Client: The target is the bacterial phosphocarrier protein HPr: MTAQNLFEKDLTIVNQRGLHARASAKMVKLVETFEADVQVSKDGQTVGGTSIMGLMMLAASPGCCIRVCVSGQEAQAALDAISELVESGFGETD

The starting antibody Fv is: VH: QITLKESGPTLVKPTQTLTLTCTFSGFSRSTTRRADSWIRQPPGKALEWLALINQRGSKDNNPSLKSRLTVTKDTSKNQVVLTMTNMDPVDTATYYCARQKYFQGPEYWGQGTLVTVSS VL: DIQMTQSPSSLSTSVGDRVTITCRASQGIYKYLAWYQQKPGKAPKLLIYEASKLQSGVASRFSGSGSGTDFTFTISSLQPEDVATYFCQQLDDYPLTFGQGTKLEIK

Computed backbone of the complex, before any changes:
């Protein structure tokens, strides 16, 4: 019963430092504002969107693609917000 | 509708420890994945963010006060508690608790409690 | 820490006038900025979040714009009940710092 409201999208990392500690923390804090379950995958590894250490362990660097899978009551809104955060480079323009 | 109320002492002597409790009431489940924060405002001055705790117990403290602050959460009582050690007259302020979504800021605020630190 | 600088520090203008308040961040904060209204003896009220999004229940005469480091808050036509102090806050990085405030009065 976990497939309802399932959305996914491939996103490209654009910030110079990738999914480092600050960027991972921003992702986690954003995800925690939604009634949604988030999974992030790269190179056959999948981690929860609420685990800073998990996100960092993906070692996603500029140009890498991550896959974000979201389910739950606010899944579409969560995916849209996550997409915007990632595409903005986590607010890191340098 | 969510209501927040700060409670605790309104007068504290220098060097004492301040403990403030924020009690949440109301019936909205949509707020269960948010963070709770403490913010203070000295009389006539700007607001200062103190600390934040999320529903999982993860905490972030203002680094200028980090050794003096402890924030804890008791979900069974719908309470968030701020403890601030070694109070000084410069800590005189109105203390607010608030509930927020990350990136959006405090949406719900308590009415505030004035804490005066004097001999 | 990210410093938030508001201008002007105070403003006196007439009912019906357009009011503009600016907020400048010491480093880029993307769109993670909020605007608050605070009346004497009251807690702040969230008006604008993510730089330009109007909080539910807030009058449409209030608006915000900007991204990066330069942000603008606008009241399109000042009303008597808008007399207050206005604050910005950045929500990009800890500590989540506030501007020093702009006191708005009607002359």
């Amino acid at each position: 019963m976990t497939a309802q409201n399932l959305f996914e999208k491939d996103l490209t990392i654009v910030n110079q430092r990738g999914l480092h500690a600050r960027a991972s923390a921003k992702m986690v804090k954003l995800v925690e504002t939604f009634e949604a379950d988030v999974q992030v995958s790269k190179d056959g590894q999948t981690v929860g969107g609420t685990s800073i250490m998990g996100l960092m362990m993906l070692a996603a660097s500029p140009g890498c693609c991550i896959r974000v899978c979201v389910s739950g009551q606010e899944a579409q809104a969560a995916l849209d917000a996550i997409s915007e955060l990632v595409e903005s480079g986590f607010g890191e323009t340098d | 509708q969510i209501t927040l109320k700060e409670s605790g002492p309104t007068l504290v002597k220098p060097t004492q420890t301040l403990t403030l409790t924020c009690t949440f009431s109301g019936f909205s489940r949509s707020t269960t994945r948010r963070a709770d924060s403490w913010i203070r405002q000295p009389p006539g001055k700007a607001l200062e963010w103190l600390a934040l705790i999320n529903q999982r117990g993860s905490k972030d403290n203002n680094p200028s006060l980090k050794s003096r602050l402890t924030v804890t959460k008791d979900t069974s009582k719908n309470q968030v508690v701020l403890t601030m050690t070694n109070m000084d007259p410069v800590d005189t302020a109105t203390y607010y608790c608030a509930r927020q979504k990350y990136f959006q800021g405090p949406e719900y605020w308590g009415q505030g409690t004035l804490v005066t630190v004097s001999s | 820490d990210i410093q938030m600088t508001q201008s002007p520090s105070s403003l006196s203008t007439s009912v019906g006038d357009r009011v503009t308040i600016t907020c400048r961040a010491s480093q880029g904060i993307y769109k993670y900025l909020a605007w608050y209204q605070q009346k004497p003896g009251k807690a702040p009220k969230l008006l604008i979040y993510e730089a330009s999004k109007l909080q539910s229940g807030v009058a449409s005469r209030f608006s915000g714009s900007g991204s990066g480091t330069d942000f603008t808050f606008t009241i399109s036509s000042l009303q008597p009940e808008d007399v207050a102090t206005y604050f910005c806050q950045q929500l990009d990085d800890y500590p989540l710092t506030f501007g020093q405030g702009t006191k708005l009065e009607i002359k």

Consultant: Nothing here is measured; the structures and outcomes are all computed predictions.

Client: Numbering sequentially along each chain, with HC for heavy and LC for light, I'm worried HC R33G might wreck binding. Should I be?

Consultant: No, it is predicted to enhance it. HC Arg33, in CDR-H1, lies against target Phe34 and Glu35 and hydrogen-bonds to the Phe34 backbone. Glycine gives that up for a backbone-to-backbone hydrogen bond with target Thr33. Meanwhile, HC Thr32 settles against target Phe34 and Glu74, and LC Tyr32 against target Gly91. Removing the side chain probably lets the loop sit closer. This mutant becomes the working design.

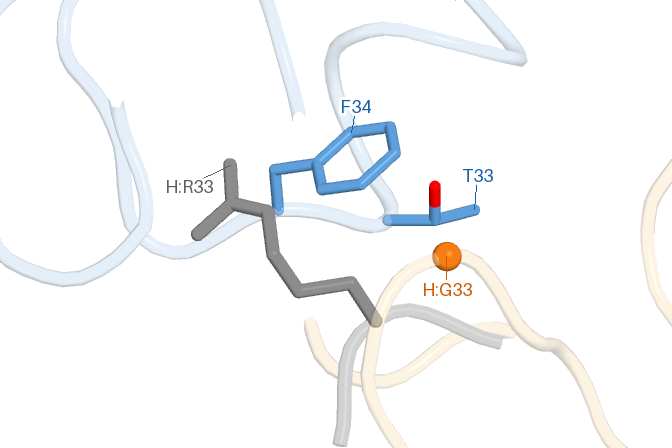
HC R33G near target Thr33 and Phe34, with the old binder laid onto the new pose, the old side chain in gray, the new residue in orange and target residues in blue. These views use one predicted model apiece and draw its polar contacts as dashes; some don't hold up in repeat predictions, and the text doesn't count them.

Client: Rank HC R56F against the working design: which binds more strongly?

Consultant: The working design, by a wide predicted margin. HC Arg56, in CDR-H2, rests on target Glu32 and hydrogen-bonds to the backbone of target Glu32, Phe34 and Ala36. The mutant has no reliable modelled placement, plausibly because a phenyl ring cannot donate those bonds.

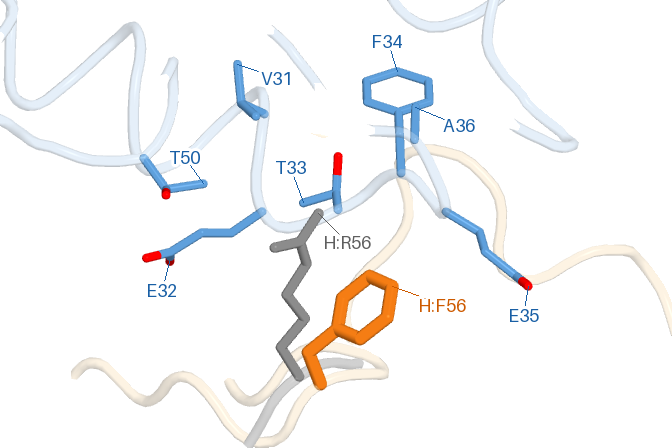
HC R56F with target Val31 through Ala36 and Thr50.

Client: Does HC D60E tend to improve or spoil binding?

Consultant: It is predicted to spoil it badly. HC Asp60, in CDR-H2, forms a salt bridge with target Lys29. Glutamate keeps the charge, yet the mutant cannot be placed with confidence. The extra methylene may put the carboxylate out of position, though there are no new contacts to confirm that.

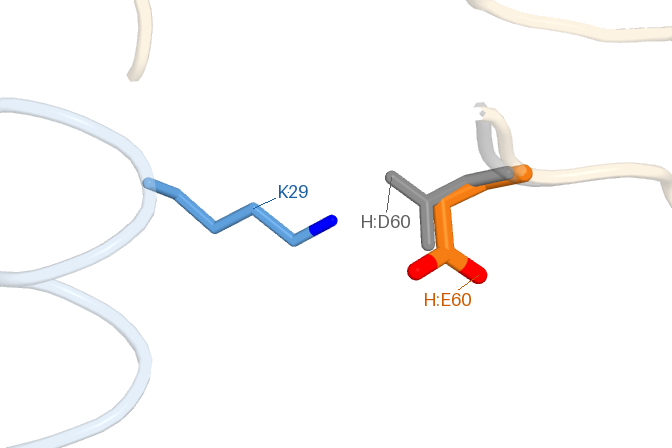
HC D60E beside target Lys29, with the mutant laid onto the earlier design's pose.

Client: Might HC F103Q be expected to bind more poorly?

Consultant: Yes, much poorer binding is expected. HC Phe103, in CDR-H3, sits against target Lys26 and Leu85, and with glutamine no dependable complex emerges. A leucine and the hydrocarbon stem of a lysine offer a greasy surface, which probably suits a polar amide poorly.

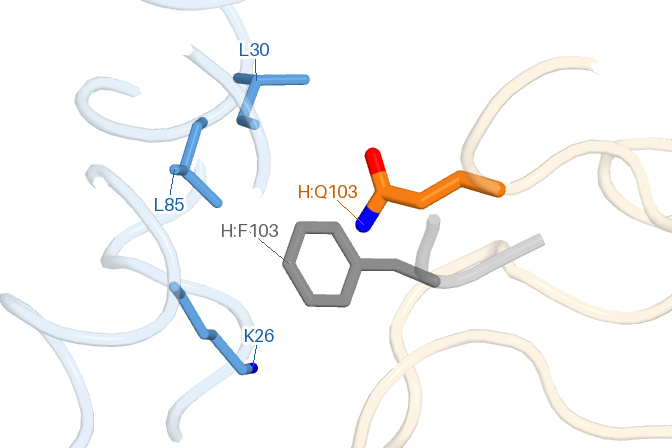
HC F103Q with target Lys26, Leu30 and Leu85.

Client: Is HC R56Y harmful or helpful to the complex?

Consultant: Very harmful, by prediction. As with phenylalanine, the binding arrangement becomes uncertain. Tyrosine can donate a hydrogen bond, but a neutral hydroxyl on a rigid ring seems a poor replacement for the flexible, positive arginine that reaches the target backbone.

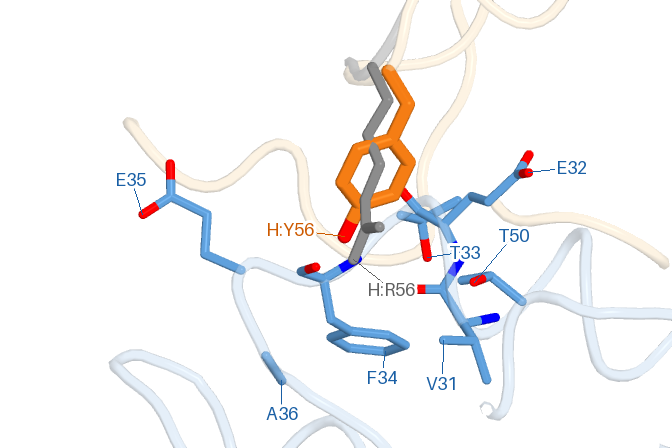
HC R56Y laid onto the earlier design's pose, with target Val31 through Ala36 and Thr50.

Client: Should I worry that HC N54Y might wreck binding?

Consultant: No, predicted binding improves greatly. HC Asn54, in CDR-H2, hydrogen-bonds to target Glu32, whereas tyrosine spreads across target Lys29, Glu32 and Thr33. Its neighbours shift too. HC Arg34 takes over the backbone bond to target Thr33 from HC Gly33, while HC Gln55 gains a backbone pairing with target Glu32 and a hydrogen bond to target Glu35. HC Thr32 loses its packing against target Phe34 and a hydrogen bond to target Glu74. The ring's broader coverage of the helix likely outweighs those losses. The substitution joins the working design.

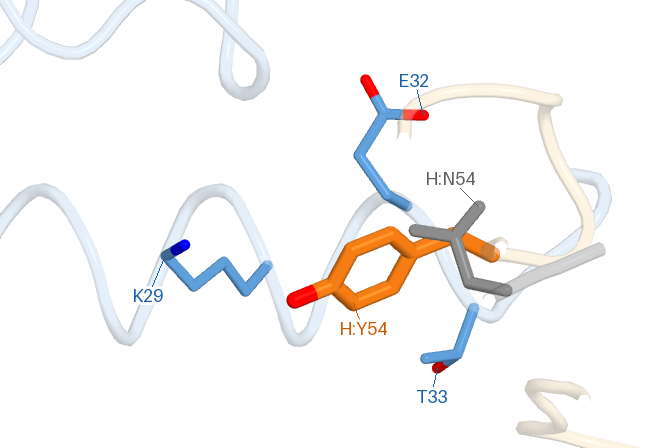
HC N54Y with target Lys29, Glu32 and Thr33.

Client: Which binds more strongly, HC R34Y or the working design?

Consultant: The mutant is predicted to be stronger, so it is carried forward. This CDR-H1 position keeps its backbone bond with target Thr33 but loses arginine's salt bridge to target Glu74. HC Gln55 leaves target Glu35 and hydrogen-bonds instead to target Glu74 and the Thr33 backbone. Since tyrosine adds no contact of its own, the benefit may come through that neighbour.

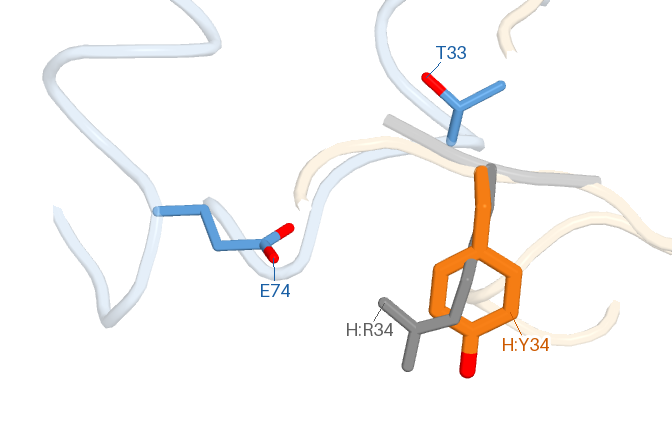
HC R34Y with target Thr33 and Glu74.

Client: Would HC G33Q tend to improve binding or spoil it?

Consultant: It spoils predicted binding severely. HC Gly33 now hydrogen-bonds through its backbone to target Glu74. Glutamine keeps that bond, adds one to target Thr33 and presses against target Thr33 and Phe34, so the contacts don't explain the drop. With glycine ahead of both arginine and glutamine, the loop may need its small size or backbone freedom.

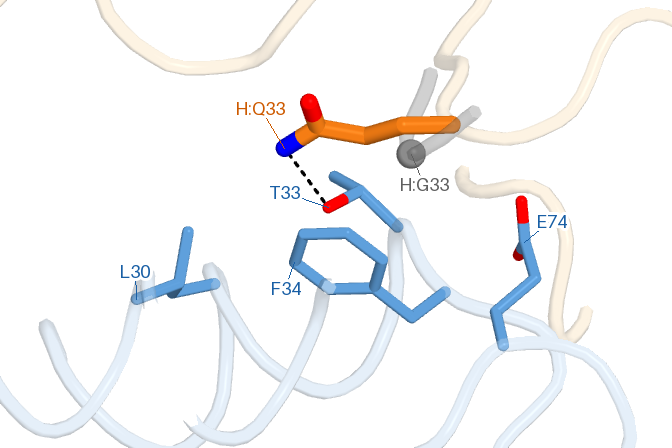
HC G33Q with target Leu30, Thr33, Phe34 and Glu74.

Client: Would you expect poorer binding from HC Y54W?

Consultant: Yes, far poorer binding is expected. HC Tyr54 covers target Lys29, Glu32 and Thr33, but the tryptophan mutant finds no convincing fit. Being aromatic is apparently not enough, and the larger indole may be too bulky here.

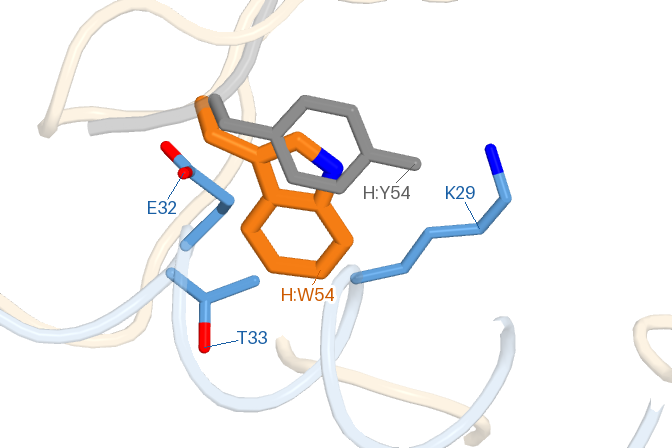
HC Y54W laid onto the earlier design's pose, with target Lys29, Glu32 and Thr33.

Client: Is LC K31R harmful or helpful?

Consultant: Neither; it is computed to be roughly neutral. LC Lys31, in CDR-L1, forms a salt bridge with target Glu84. Arginine makes no lasting contact, while LC Tyr32 picks up one with target Gly91. The bridge may contribute little, or the new packing may offset its loss. Lysine stays.

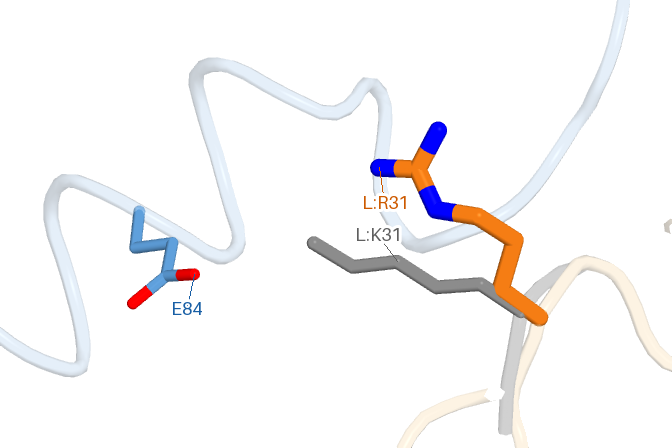
LC K31R with target Glu84.

Client: I'm worried about what HC T32K does to binding. Should I be?

Consultant: No, it seems to leave predicted binding alone. HC Thr32, in CDR-H1, only grazes target Phe34, Glu74 and Ala77. The longer lysine lies against the latter two but forms no salt bridge, and the added contact brings no evident advantage. The working design keeps threonine.

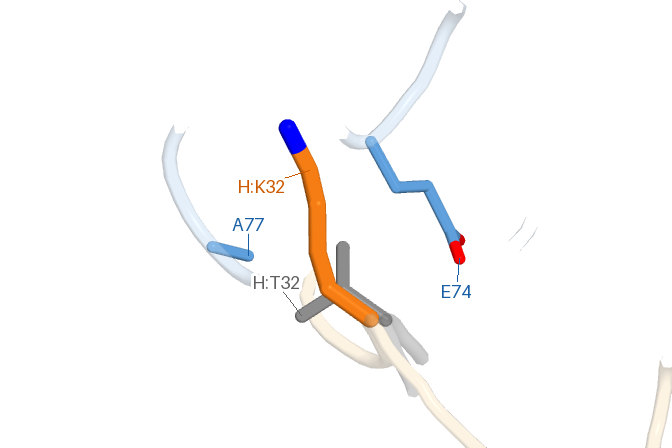
HC T32K with target Glu74 and Ala77.

Client: How does HC R56K rank against the working design?

Consultant: They look equivalent in the predictions. HC Arg56 now pairs backbones with target Glu32, lies along target Glu32, Phe34 and Glu35, hydrogen-bonds to the target Ala36 backbone and forms a salt bridge with target Asp37. Lysine preserves all but the Glu35 contact, and HC Phe103 gains contact with target Lys26. A long, positive hydrogen-bond donor appears to be what matters. Arginine is retained.

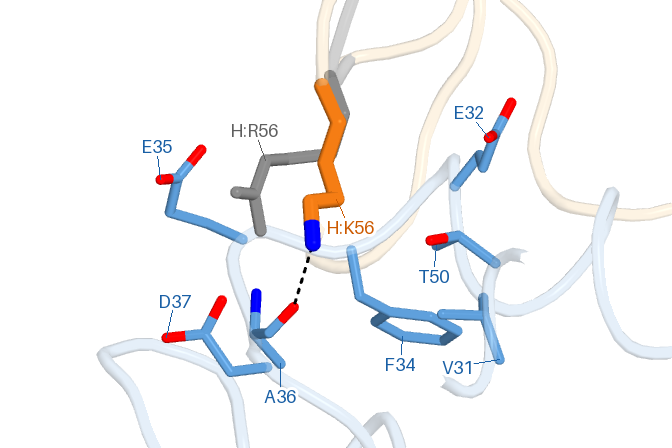
HC R56K with target residues including Glu32, Phe34, Glu35, Ala36 and Asp37.

Client: Does the HC D60N substitution improve or spoil binding?

Consultant: It is expected to spoil it greatly. Asparagine is about aspartate's size but neutral, and the salt bridge to target Lys29 disappears with no stable contact in its place. LC Tyr30 moves from target Ser88 to Arg22, and LC Lys31 loses its bridge to target Glu84. New contacts from the LC Gly28 backbone to target Arg22 and from HC Phe103 to target Lys26 do not compensate. Taken with the glutamate mutant, this suggests both charge and length matter.

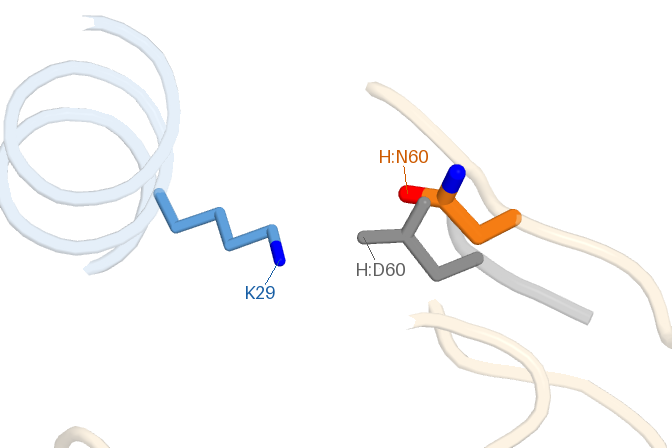
HC D60N with target Lys29.

Client: Might HC R56N bind the target more poorly?

Consultant: Yes, the predicted loss is large. Asparagine still touches target Glu32 but loses arginine's other contacts, including the bond to the target Ala36 backbone and the bridge to target Asp37. HC Phe103 gains target Lys26 and Leu30, while HC Tyr102 loses that leucine. Asparagine can donate hydrogen bonds, but it probably lacks the reach and charge needed.

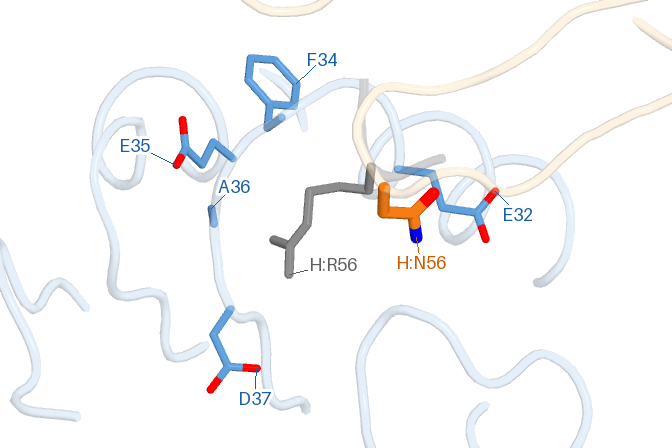
HC R56N with target Glu32, Phe34, Glu35, Ala36 and Asp37.

Client: Does HC F103L harm or help the complex?

Consultant: It is predicted to help, and it is kept. HC Phe103 rests on target Leu85, whereas leucine only brushes target Lys26 and Leu85. However, HC Tyr102 now meets target Lys26, and HC Gln55 meets target Glu35. A smaller side chain may let the surroundings settle while, unlike glutamine, keeping the spot hydrophobic.

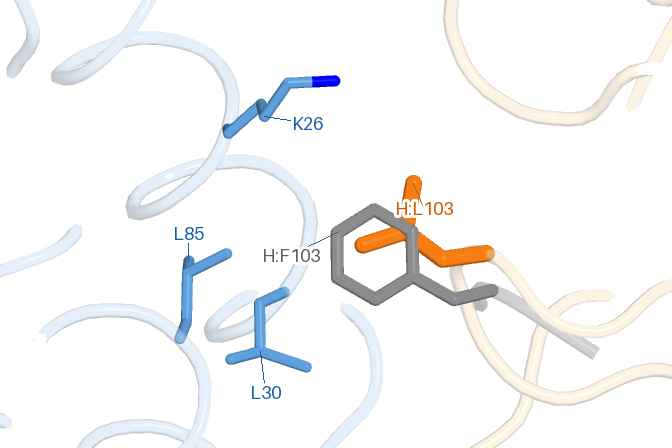
HC F103L with target Lys26, Leu30 and Leu85.

Client: Which design ranks best overall?

Consultant: The one carrying HC R33G, R34Y, N54Y and F103L. It is predicted to bind far better than the start, with a confidently modelled interface. Its sequence is: VH: QITLKESGPTLVKPTQTLTLTCTFSGFSRSTTGYADSWIRQPPGKALEWLALIYQRGSKDNNPSLKSRLTVTKDTSKNQVVLTMTNMDPVDTATYYCARQKYLQGPEYWGQGTLVTVSS VL: DIQMTQSPSSLSTSVGDRVTITCRASQGIYKYLAWYQQKPGKAPKLLIYEASKLQSGVASRFSGSGSGTDFTFTISSLQPEDVATYFCQQLDDYPLTFGQGTKLEIK

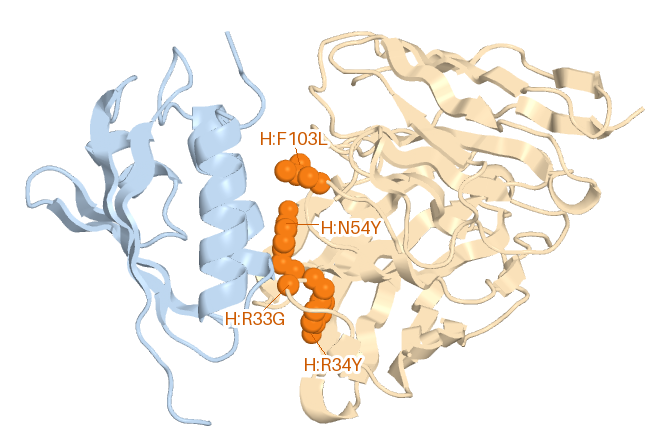
The whole final complex, with the target pale blue, the binder pale orange and the side chains that differ from the start as orange spheres.

Client: What does this target want from a binder?

Consultant: The predictions favor a CDR-H2 closely matched to the target's helix and following stretch from Lys29 to Asp37. That means tyrosine at HC 54 to cover the helix, arginine or lysine at HC 56 to reach the target backbone and Asp37, and aspartate at HC 60 to pair with target Lys29. They also favor glycine at HC 33, tyrosine over arginine at HC 34, and a modest hydrophobic residue such as leucine at HC 103.

HC Gln55 and Tyr102 add hydrogen bonds and packing respectively, LC Asp92 pairs with target Arg22 and Lys26, and LC Tyr30, Tyr32 and Tyr94 provide further packing, though no mutant tests these positions. Lysine at HC 32 and arginine at LC 31 are tolerated without gain.

The predictions argue against aromatic or short neutral residues at HC 56, lengthening or neutralizing HC Asp60, tryptophan at HC 54, and glutamine at HC 33 or HC 103.